# Antibody variants against a DNA-binding NtrC family response regulator

The target was a DNA-binding NtrC family response regulator from the Rhizobium/Agrobacterium group.

Target sequence: MYQRTVLIVEDEFLIRIVLADTLANEGFDVVEAANVLEAVAVLGQRKIDAVITDIDMPGGLSGLDLAKMISTTHRDVPVIIASGGHRLQADELPGDAVFVPKPYGLEAIAAMVGEMTERGTSRIAG

Starting Fv, with heavy (HC) and light (LC) chains each numbered sequentially: VH: QITLKESGPTLVKPTQTLTLTCTVSGFRLSFASIHWIRQPPGKALEWLGVIQFYAGPNYNAAFMSRLTITKDNSKNQVVLTMNNMDPVDTATYYCARDVGIGSPLDYWGQGTLVTVSS VL: DIQMTQSPSSLSASVGDRVTITCKASQDIDSLLAWYQQKPGKAPKLLIYDADLRRTGVPDRFSGSGYGTDFTFTISSLQPEDIATYFCQQYHDFPYTFGQGTKLEIK

Co-folded model of the target and the binder:
């Protein structure tokens, strides 16, 4: 069975490790980044099947900036955008990104990643 | 262009089972939750339930004993099944989507009028 | 269940008038409230979400405000094409619930 790889982009260490453990227990290969620059480096070096990113991170670039880049350079990679302070609607989201408010349930995030990366899901007509 | 369209019978006899299909285009069902809402003639909208893309369905308690919502992501279809129809269930039935958690219903189908009559 | 009480049930106003509709939730729903426009024979159309955010493409004469339990929808200068029924809807908790609607007419 092909193992799916998820990139977690989160500057808060405890949040990142707990989410990584949850996804690993669900059978995903997990790669971690603490900021957008690290995430971009990972995306250039490895095949990533999904990205989970926080919006606000240090370093001058936001998770929304990352999602916009992914929507143009890695079109087939779904992105979950999480925020405690930002509210976005679907037409403000780049590509096929999905918005989730914090705090989020770890089981819900794992289920979202599973569904969004499942082989054989419908393609957007175009 | 994101679209949703309800299809199914427009006339159902009392006690029969209603089956409605919501067919979607312009987005992926694996990234969206589909809600069913109805509107009896001249009355307020009633939320029936949702099938969330990341979880099983959630039903309005008032209908849950006779309501089933299922989906087939490969066919871009969500199916509403409602058992034991009664004339009071006469309404326009809509499907609508949201894309996330805590997100509004941004796109609706045009609706289909279902009449329950002898 | 969270009850949504909308007022008035109907409203008649002239072109150019400022129109205000209110919606009250039976419990705190933060800002998770939407406003819809529904014309006869048509599906509801989302205008305002998150209590005060205008959907892209919605004219700026439409606005919303509120937090918690008390919410207001405003049309700053009524136009003939705004004849419709308007509904509020909470999406804080399942089951989602709707106000009973406000039918808006032009004098």
């Amino acid at each position: 069975m092909y193992q799916r790889t998820v990139l977690i982009v989160e500057d808060e260490f405890l949040i990142r490790i707990v989410l990584a453990d949850t996804l690993a227990n669900e059978g995903f290969d997990v790669v971690e980044a603490a900021n957008v620059l690290e995430a971009v480096a990972v995306l250039g070096q490895r095949k990533i099947d999904a990205v989970i990113t926080d919006i606000d991170m240090p370093g001058g670039l936001s998770g929304l900036d990352l999602a916009k880049m992914i929507s143009t350079t890695h079109r087939d990679v779904p992105v979950i955008i999480a925020s405690g302070g930002h509210r976005l609607q679907a037409d403000e989201l780049p590509g096929d990104a999905v918005f989730v408010p914090k705090p989020y349930g770890l089981e819900a995030i794992a289920a979202m990643v599973g569904e969004m990366t499942e082989r054989g899901t419908s393609r957007i007509a175009g | 262009q994101i679209t949703l369209k309800e299809s199914g019978p427009t006339l159902v006899k009392p006690t029969q089972t209603l089956t409605l299909t919501c067919t979607v285009s312009g987005f992926r069902l694996s990234f969206a939750s589909i809600h069913w809402i109805r509107q009896p003639p001249g009355k307020a909208l009633e939320w029936l339930g949702v099938i969330q893309f990341y979880a099983g369905p959630n039903y309005n308690a008032a209908f849950m004993s006779r309501l089933t919502i299922t989906k087939d992501n490969s066919k871009n279809q969500v199916v509403l099944t409602m058992n034991n129809m009664d004339p009071v269930d006469t309404a326009t039935y809509y499907c609508a989507r949201d894309v996330g958690i805590g997100s509004p219903l941004d796109y609706w189908g045009q609706g289909t009028l279902v009449t329950v009559s002898s | 269940d969270i009850q949504m009480t909308q007022s008035p049930s109907s409203l008649s106003a002239s072109v150019g008038d400022r129109v205000t509709i209110t919606c009250k939730a039976s419990q705190d729903i933060d800002s998770l409230l939407a406003w819809y426009q529904q014309k006869p024979g048509k599906a509801p159309k989302l205008l305002i979400y998150d209590a005060d955010l205008r959907r892209t493409g919605v004219p700026d004469r439409f606005s919303g405000s509120g937090y918690g339990t008390d919410f207001t929808f405003t049309i700053s200068s009524l136009q003939p094409e705004d004849i419709a029924t308007y509904f509020c809807q909470q999406y804080h908790d399942f089951p989602y619930t709707f106000g009973q609607g406000t039918k808006l007419e032009i004098k």

Every structure and binding outcome here came from prediction, with nothing measured at the bench.

## Round 1: HC Gly102Glu/Ser103Thr

Neither of the original CDR-H3 residues had a steady contact with the target. Computed binding went up sharply, and this variant became the incumbent, the design to beat.

HC Glu102 rested against target Pro101, and HC Thr103 against target Phe99. The pose shifted, and HC Val99 gained a backbone-to-backbone hydrogen bond with target Phe99. Together, the changes probably seated the loop better along this target strand.

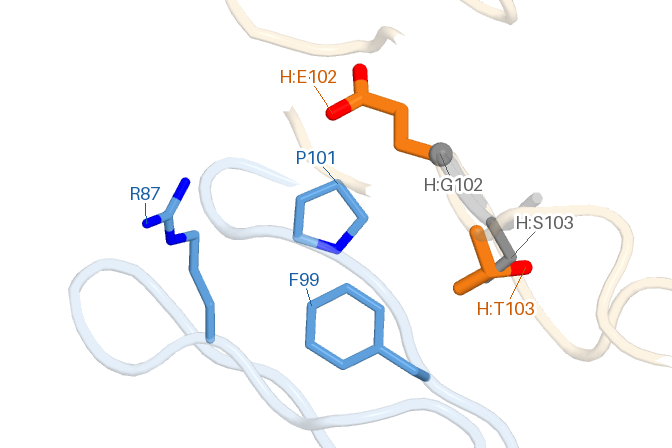
HC Gly102Glu/Ser103Thr, with old side chains in gray, new ones in orange, and target Arg87, Phe99 and Pro101 in blue. The close-ups each come from a single predicted structure, whose polar contacts are dashed; some don't hold up in repeat predictions, and the text doesn't count them.

## Round 2: HC Gln52Ile

HC Gln52, in CDR-H2, had no lasting partner on the target. With isoleucine, computed binding went up, and the change was kept.

Isoleucine found no partner either. Elsewhere, LC Thr56 gained a hydrogen bond to target Glu92, while LC Tyr49 lost one to the backbone of target Leu88. These contacts did not readily explain the gain.

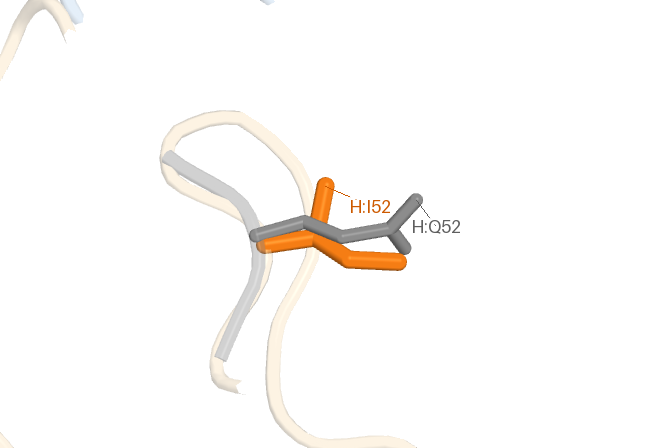
HC Gln52Ile, with no target residue near enough to draw.

## Round 3: HC Phe53Tyr

HC Phe53, also in CDR-H2, lay against target Val98, Met112 and Met116. Adding a hydroxyl sent computed binding far down, so the incumbent stayed.

The complex could not be modelled reliably. Burying a polar group in that greasy patch was plausibly too costly.

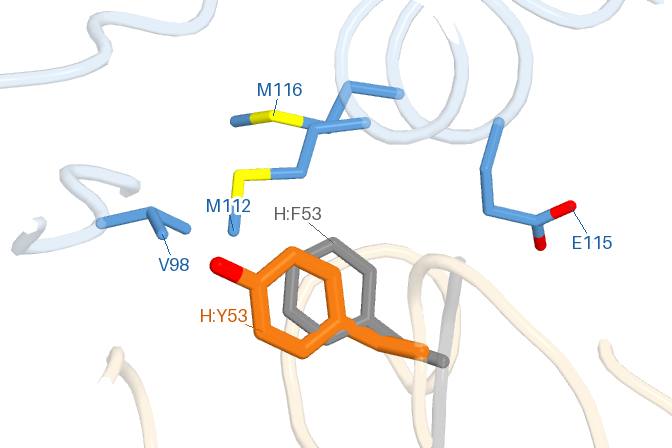
HC Phe53Tyr laid onto the earlier pose, with target Val98, Met112, Glu115 and Met116.

## Round 4: LC Thr56Val

LC Thr56, in CDR-L2, hydrogen-bonded to target Asp91 and Glu92. Computed binding held about level, and the change was not kept.

Valine simply leaned on target Asp91, which lost its hydrogen bond with LC Tyr49 and its contact with LC Arg55. These polar links apparently added little, perhaps because water could replace them.

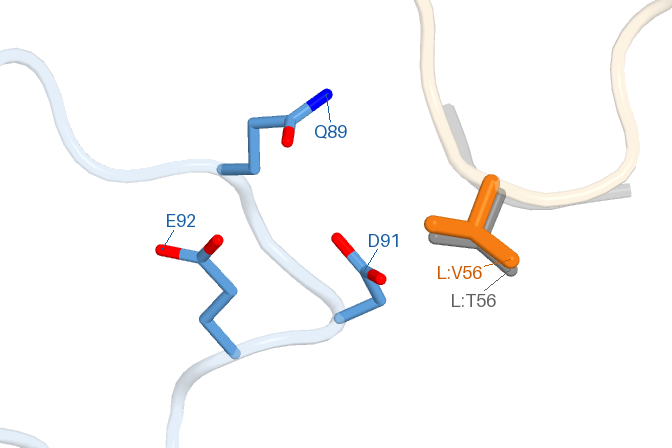
LC Thr56Val beside target Gln89, Asp91 and Glu92.

## Round 5: HC Phe53Val/LC Asp50Tyr

HC Phe53 covered target Val98, Met112 and Met116, while LC Asp50 in CDR-L2 made a salt bridge and a backbone hydrogen bond to target Arg87. Computed binding went down steeply, and the pair was dropped.

No dependable pose emerged. Valine may have underfilled the hydrophobic patch, though losing the charge pair could also have mattered.

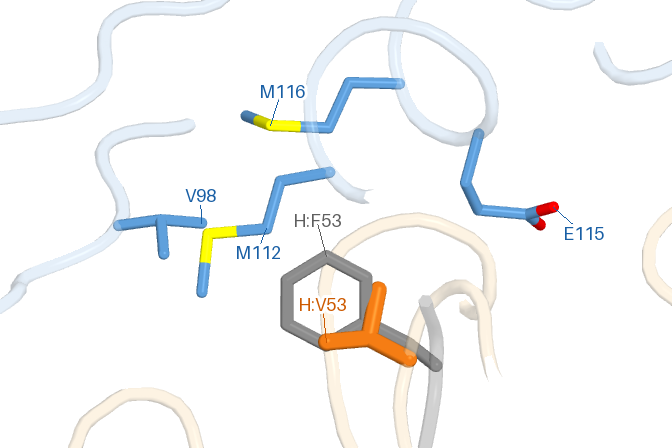
HC Phe53Val laid onto the earlier pose, with target Val98, Met112, Glu115 and Met116.

## Round 6: HC Arg28Gly/LC Leu53His

HC Arg28 in CDR-H1 formed a salt bridge with target Asp96, and LC Leu53 in CDR-L2 touched target Arg87. There was little movement in computed binding, and the incumbent stood.

Glycine made no steady contact, and histidine only grazed target Arg87 and Gln89. Both original contacts seemed dispensable in this design.

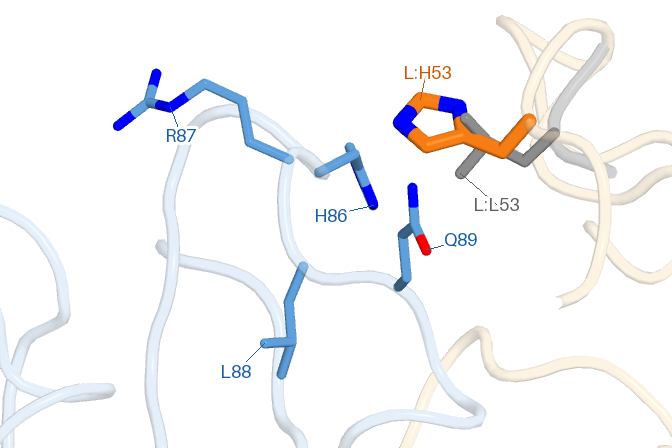
LC Leu53His near target His86, Arg87, Leu88 and Gln89.

## Round 7: LC Tyr49Gly/Thr56Ala

Framework residue LC Tyr49 lay on target Gln89 and hydrogen-bonded to target Asp91 and the Ala90 backbone. LC Thr56 bonded to target Asp91 and Glu92. Trimming both left computed binding about the same, and neither change was kept.

Glycine lost contact, while alanine's backbone bonded to target Gln89. LC Leu53 now met target Leu88 and Gln89, and HC Asp106 met target Ala90, possibly compensating.

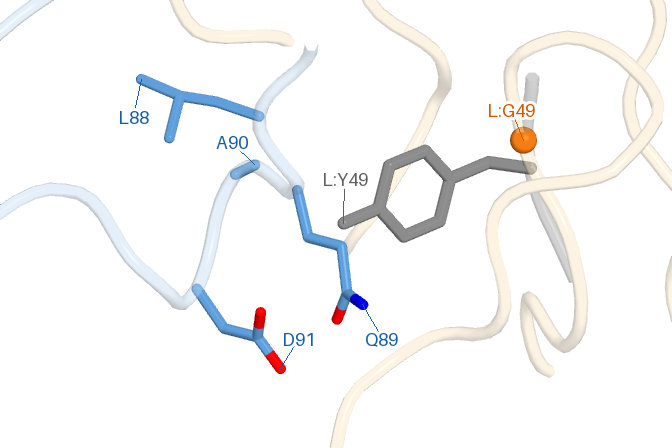
LC Tyr49Gly with target Leu88, Gln89, Ala90 and Asp91.

## Round 8: HC Phe31Arg/Glu102Asp

HC Phe31 in CDR-H1 sat against target Pro78, Asp96 and Met116, and HC Glu102 against target Pro101. Computed binding went up, making this the new incumbent.

Both positions kept those contacts, and arginine added a salt bridge to target Asp96 and a hydrogen bond to the target Asp76 backbone. HC Arg28 also reached target Asp76 and Ile124, and HC Gly26 paired backbones with target Ala125. A long, positive side chain likely suited this acidic corner, but neither change was tested alone.

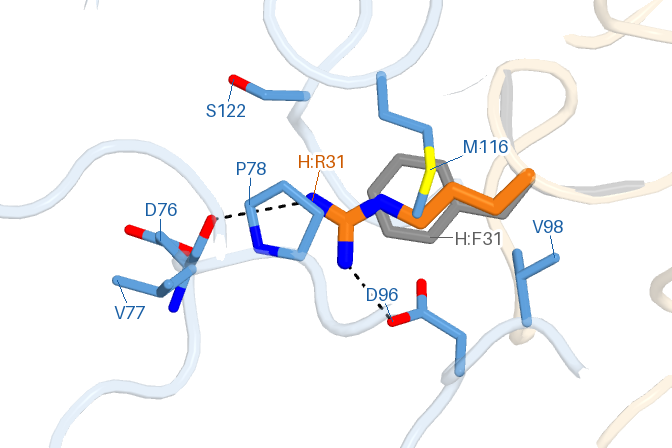
HC Phe31Arg among target Asp76, Pro78, Asp96 and Met116.

## Round 9: HC Arg28Tyr/LC Asp50Lys

By now HC Arg28 formed salt bridges with target Asp76 and Asp96 and ran along target Ser122 to Ile124, whereas LC Asp50 had no steady contact. The pair drove computed binding far down and was discarded.

The pose was too uncertain to interpret. Since glycine had been tolerated at HC 28 earlier, the cause might have been tyrosine's bulk, the loss of arginine's newer contacts, or the LC charge reversal.

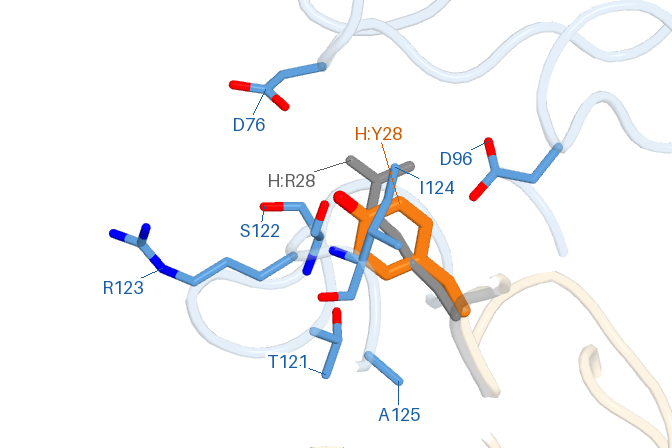
HC Arg28Tyr laid onto the earlier pose, with target Asp76, Asp96 and Thr121 to Ala125.

## Round 10: HC Gly100Asn

HC Gly100 in CDR-H3 only brushed target Val98 and Phe99. Computed binding went down heavily, so glycine stayed.

Asparagine contacted target Phe99 and hydrogen-bonded to its backbone, but HC Val99 lost its own backbone bond there. HC Arg31 also lost its bond to target Asp76. A side chain here probably disturbed the loop's pairing with the strand.

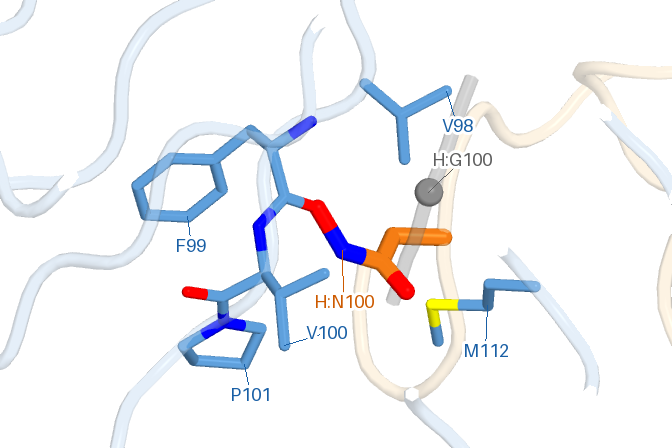
HC Gly100Asn beside target Val98 to Pro101 and Met112.

## Round 11: HC Gly100Arg/LC Tyr49Leu

HC Gly100 skimmed the target strand, and LC Tyr49 engaged target Gln89, Ala90 and Asp91. With both replaced, computed binding went down, and the incumbent remained.

Arginine touched target Phe99 and bonded to the target Leu88 backbone, while leucine retained only target Gln89. CDR-H1 lost links to target Asp76 and Pro78, suggesting that the new contacts came at the expense of the wider fit.

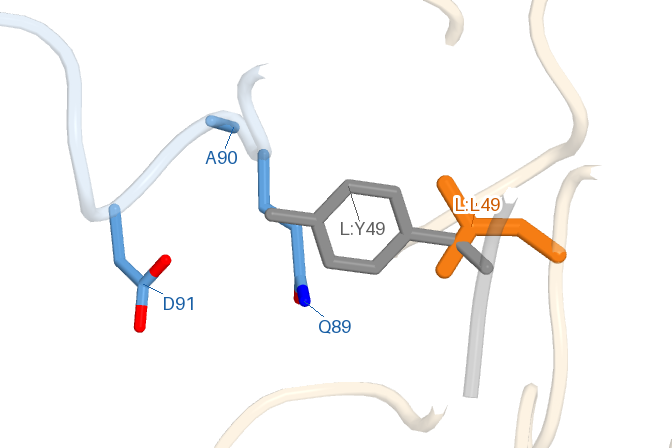
LC Tyr49Leu with target Gln89, Ala90 and Asp91.

## Round 12: HC Phe27Tyr/Ile101Met

HC Phe27 in CDR-H1 paired backbones with target Ala125. HC Ile101 in CDR-H3 did likewise with target Phe99 and nestled against target Val100, Pro101 and Met112. Computed binding went down, and both changes were set aside.

Methionine kept those contacts and reached target Ala108. Tyrosine lost the backbone bond, and HC Arg31 lost its bond to target Asp76. Either a loosened CDR-H1 or methionine's flexibility could have been responsible.

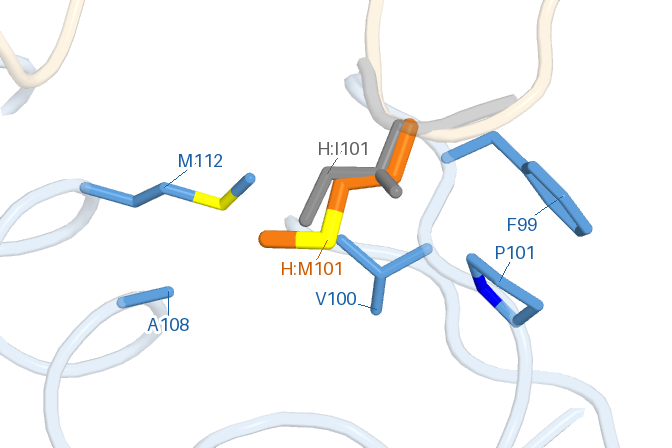
HC Ile101Met among target Phe99, Val100, Pro101, Ala108 and Met112.

## Round 13: HC Tyr54Val/Gly100Val

HC Tyr54 in CDR-H2 lay across the target helix at Ala108, Ala111 and Met112, while HC Gly100 scarcely met the strand. Computed binding fell a long way, leaving the incumbent in place.

No trustworthy pose was obtained. Branched valine may have strained CDR-H3, covered the helix less well than a ring, or both.

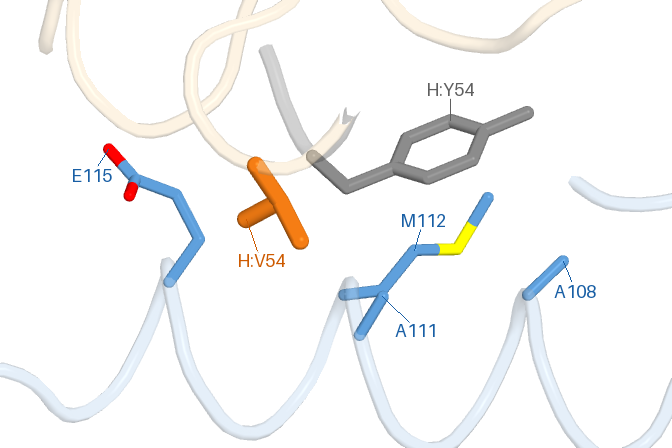
HC Tyr54Val laid onto the earlier pose, with target Ala108, Ala111, Met112 and Glu115.

## Round 14: LC Thr56Lys

LC Thr56 still hydrogen-bonded to target Asp91 and Glu92. Lysine left computed binding essentially unchanged and was not adopted.

It kept the backbone bond and rested on target Asp91, but formed no salt bridge. As with valine and alanine, the position seemed indifferent to its side chain.

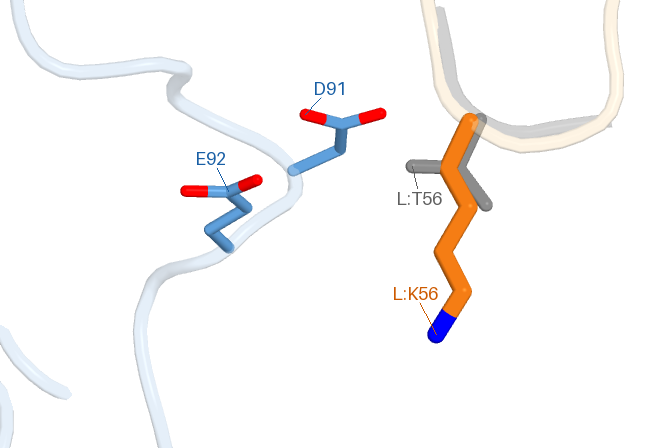
LC Thr56Lys beside target Asp91 and Glu92.

## Round 15: HC Ile101Tyr

The HC Ile101 side chain fitted against target Val100, Pro101 and Met112. Tyrosine took computed binding sharply down, so isoleucine was retained.

The backbone bond to target Phe99 survived, but the target Met112 contact vanished, as did hydrogen bonds from HC Arg31 and LC Thr56. The ring was probably a poor shape for the space between strand and helix.

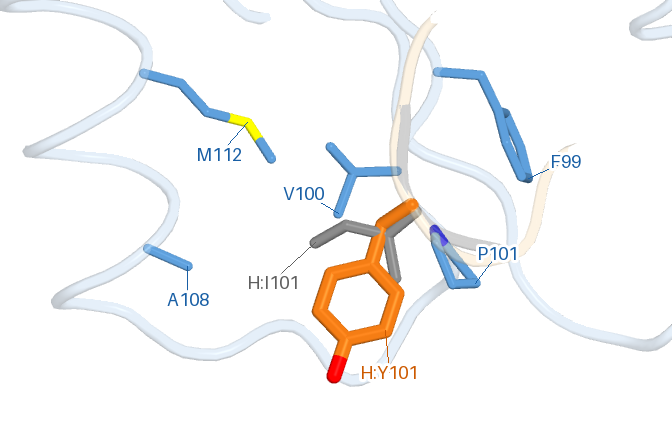
HC Ile101Tyr with target Phe99, Val100, Pro101, Ala108 and Met112.

## Round 16: HC Phe53Trp

In the incumbent, HC Phe53 touched target Val98, Met112, Glu115 and Met116. Computed binding went down by a wide margin, and the change was rejected.

Tryptophan touched the same residues, but HC Arg28 and Arg31 lost their bonds to target Asp76, and HC Ser30 left target Glu115. The larger ring may have pushed CDR-H1 out of place.

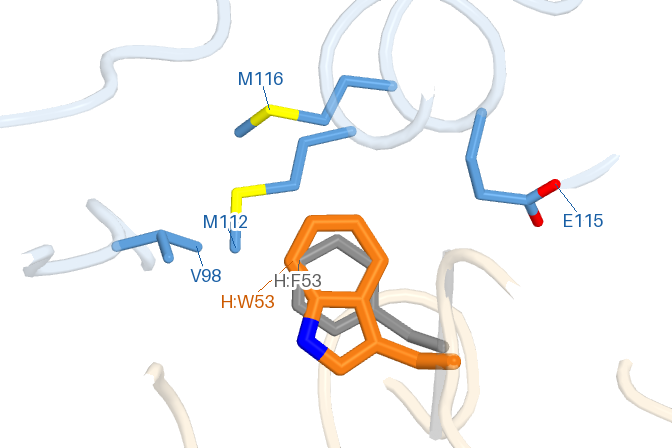
HC Phe53Trp against target Val98, Met112, Glu115 and Met116.

## Round 17: HC Val99Ile/Ile101Leu

Both original CDR-H3 residues paired backbones with target Phe99, and HC Ile101 also touched target Val100, Pro101 and Met112. Computed binding went far down, and the incumbent held.

All those contacts persisted, and HC Ile99 added one with target Leu93. The contacts did not explain the loss, though exact side-chain shape may have mattered.

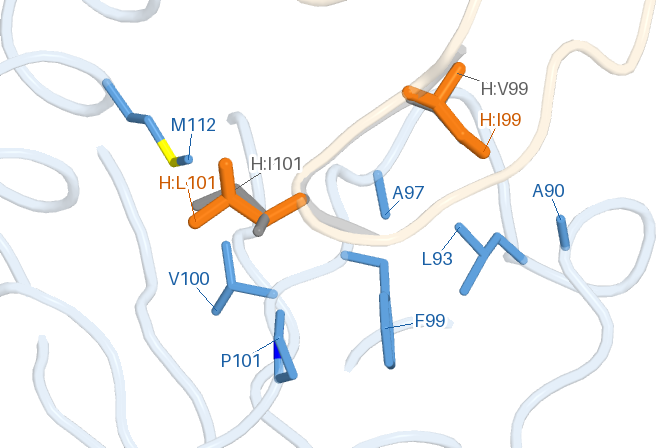
HC Val99Ile/Ile101Leu with target Leu93, Phe99, Val100, Pro101 and Met112.

## The best design and what the predictions favored

The round 8 design finished best, with computed binding far above the start. It carried HC Phe31Arg/Gln52Ile/Gly102Asp/Ser103Thr.

Final sequence: VH: QITLKESGPTLVKPTQTLTLTCTVSGFRLSRASIHWIRQPPGKALEWLGVIIFYAGPNYNAAFMSRLTITKDNSKNQVVLTMNNMDPVDTATYYCARDVGIDTPLDYWGQGTLVTVSS VL: DIQMTQSPSSLSASVGDRVTITCKASQDIDSLLAWYQQKPGKAPKLLIYDADLRRTGVPDRFSGSGYGTDFTFTISSLQPEDIATYFCQQYHDFPYTFGQGTKLEIK

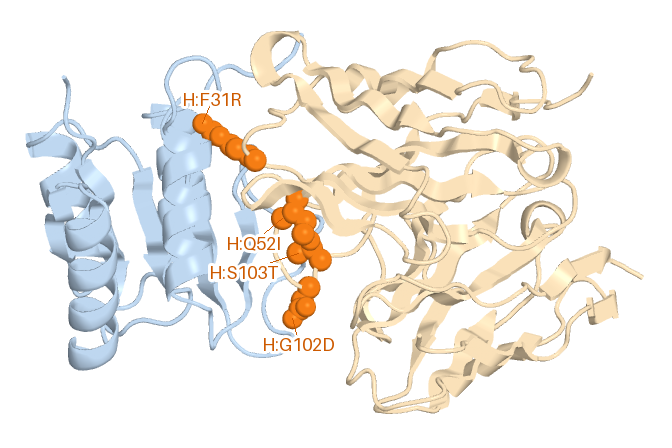
The whole final complex, with the target pale blue, the binder pale orange, and side chains differing from the start as orange spheres.

The predictions favored a CDR-H3 whose backbone paired with target Phe99, using valine at HC 99, glycine at HC 100 and isoleucine at HC 101. An acidic residue at HC 102 and threonine at HC 103 extended the packing along that strand. In CDR-H2, they favored isoleucine at HC 52, phenylalanine at HC 53 over target Val98, Met112 and Met116, and, less certainly, tyrosine at HC 54 on the helix. Arginines at HC 28 and 31 complemented target Asp76 and Asp96, although neither was tested alone.

LC 49 and 56 appeared to carry little of the predicted binding despite their hydrogen bonds. The things to avoid were a side chain at HC 100, a differently shaped one at HC 101, and a more polar, larger or probably smaller one at HC 53, even when the substitution looked conservative.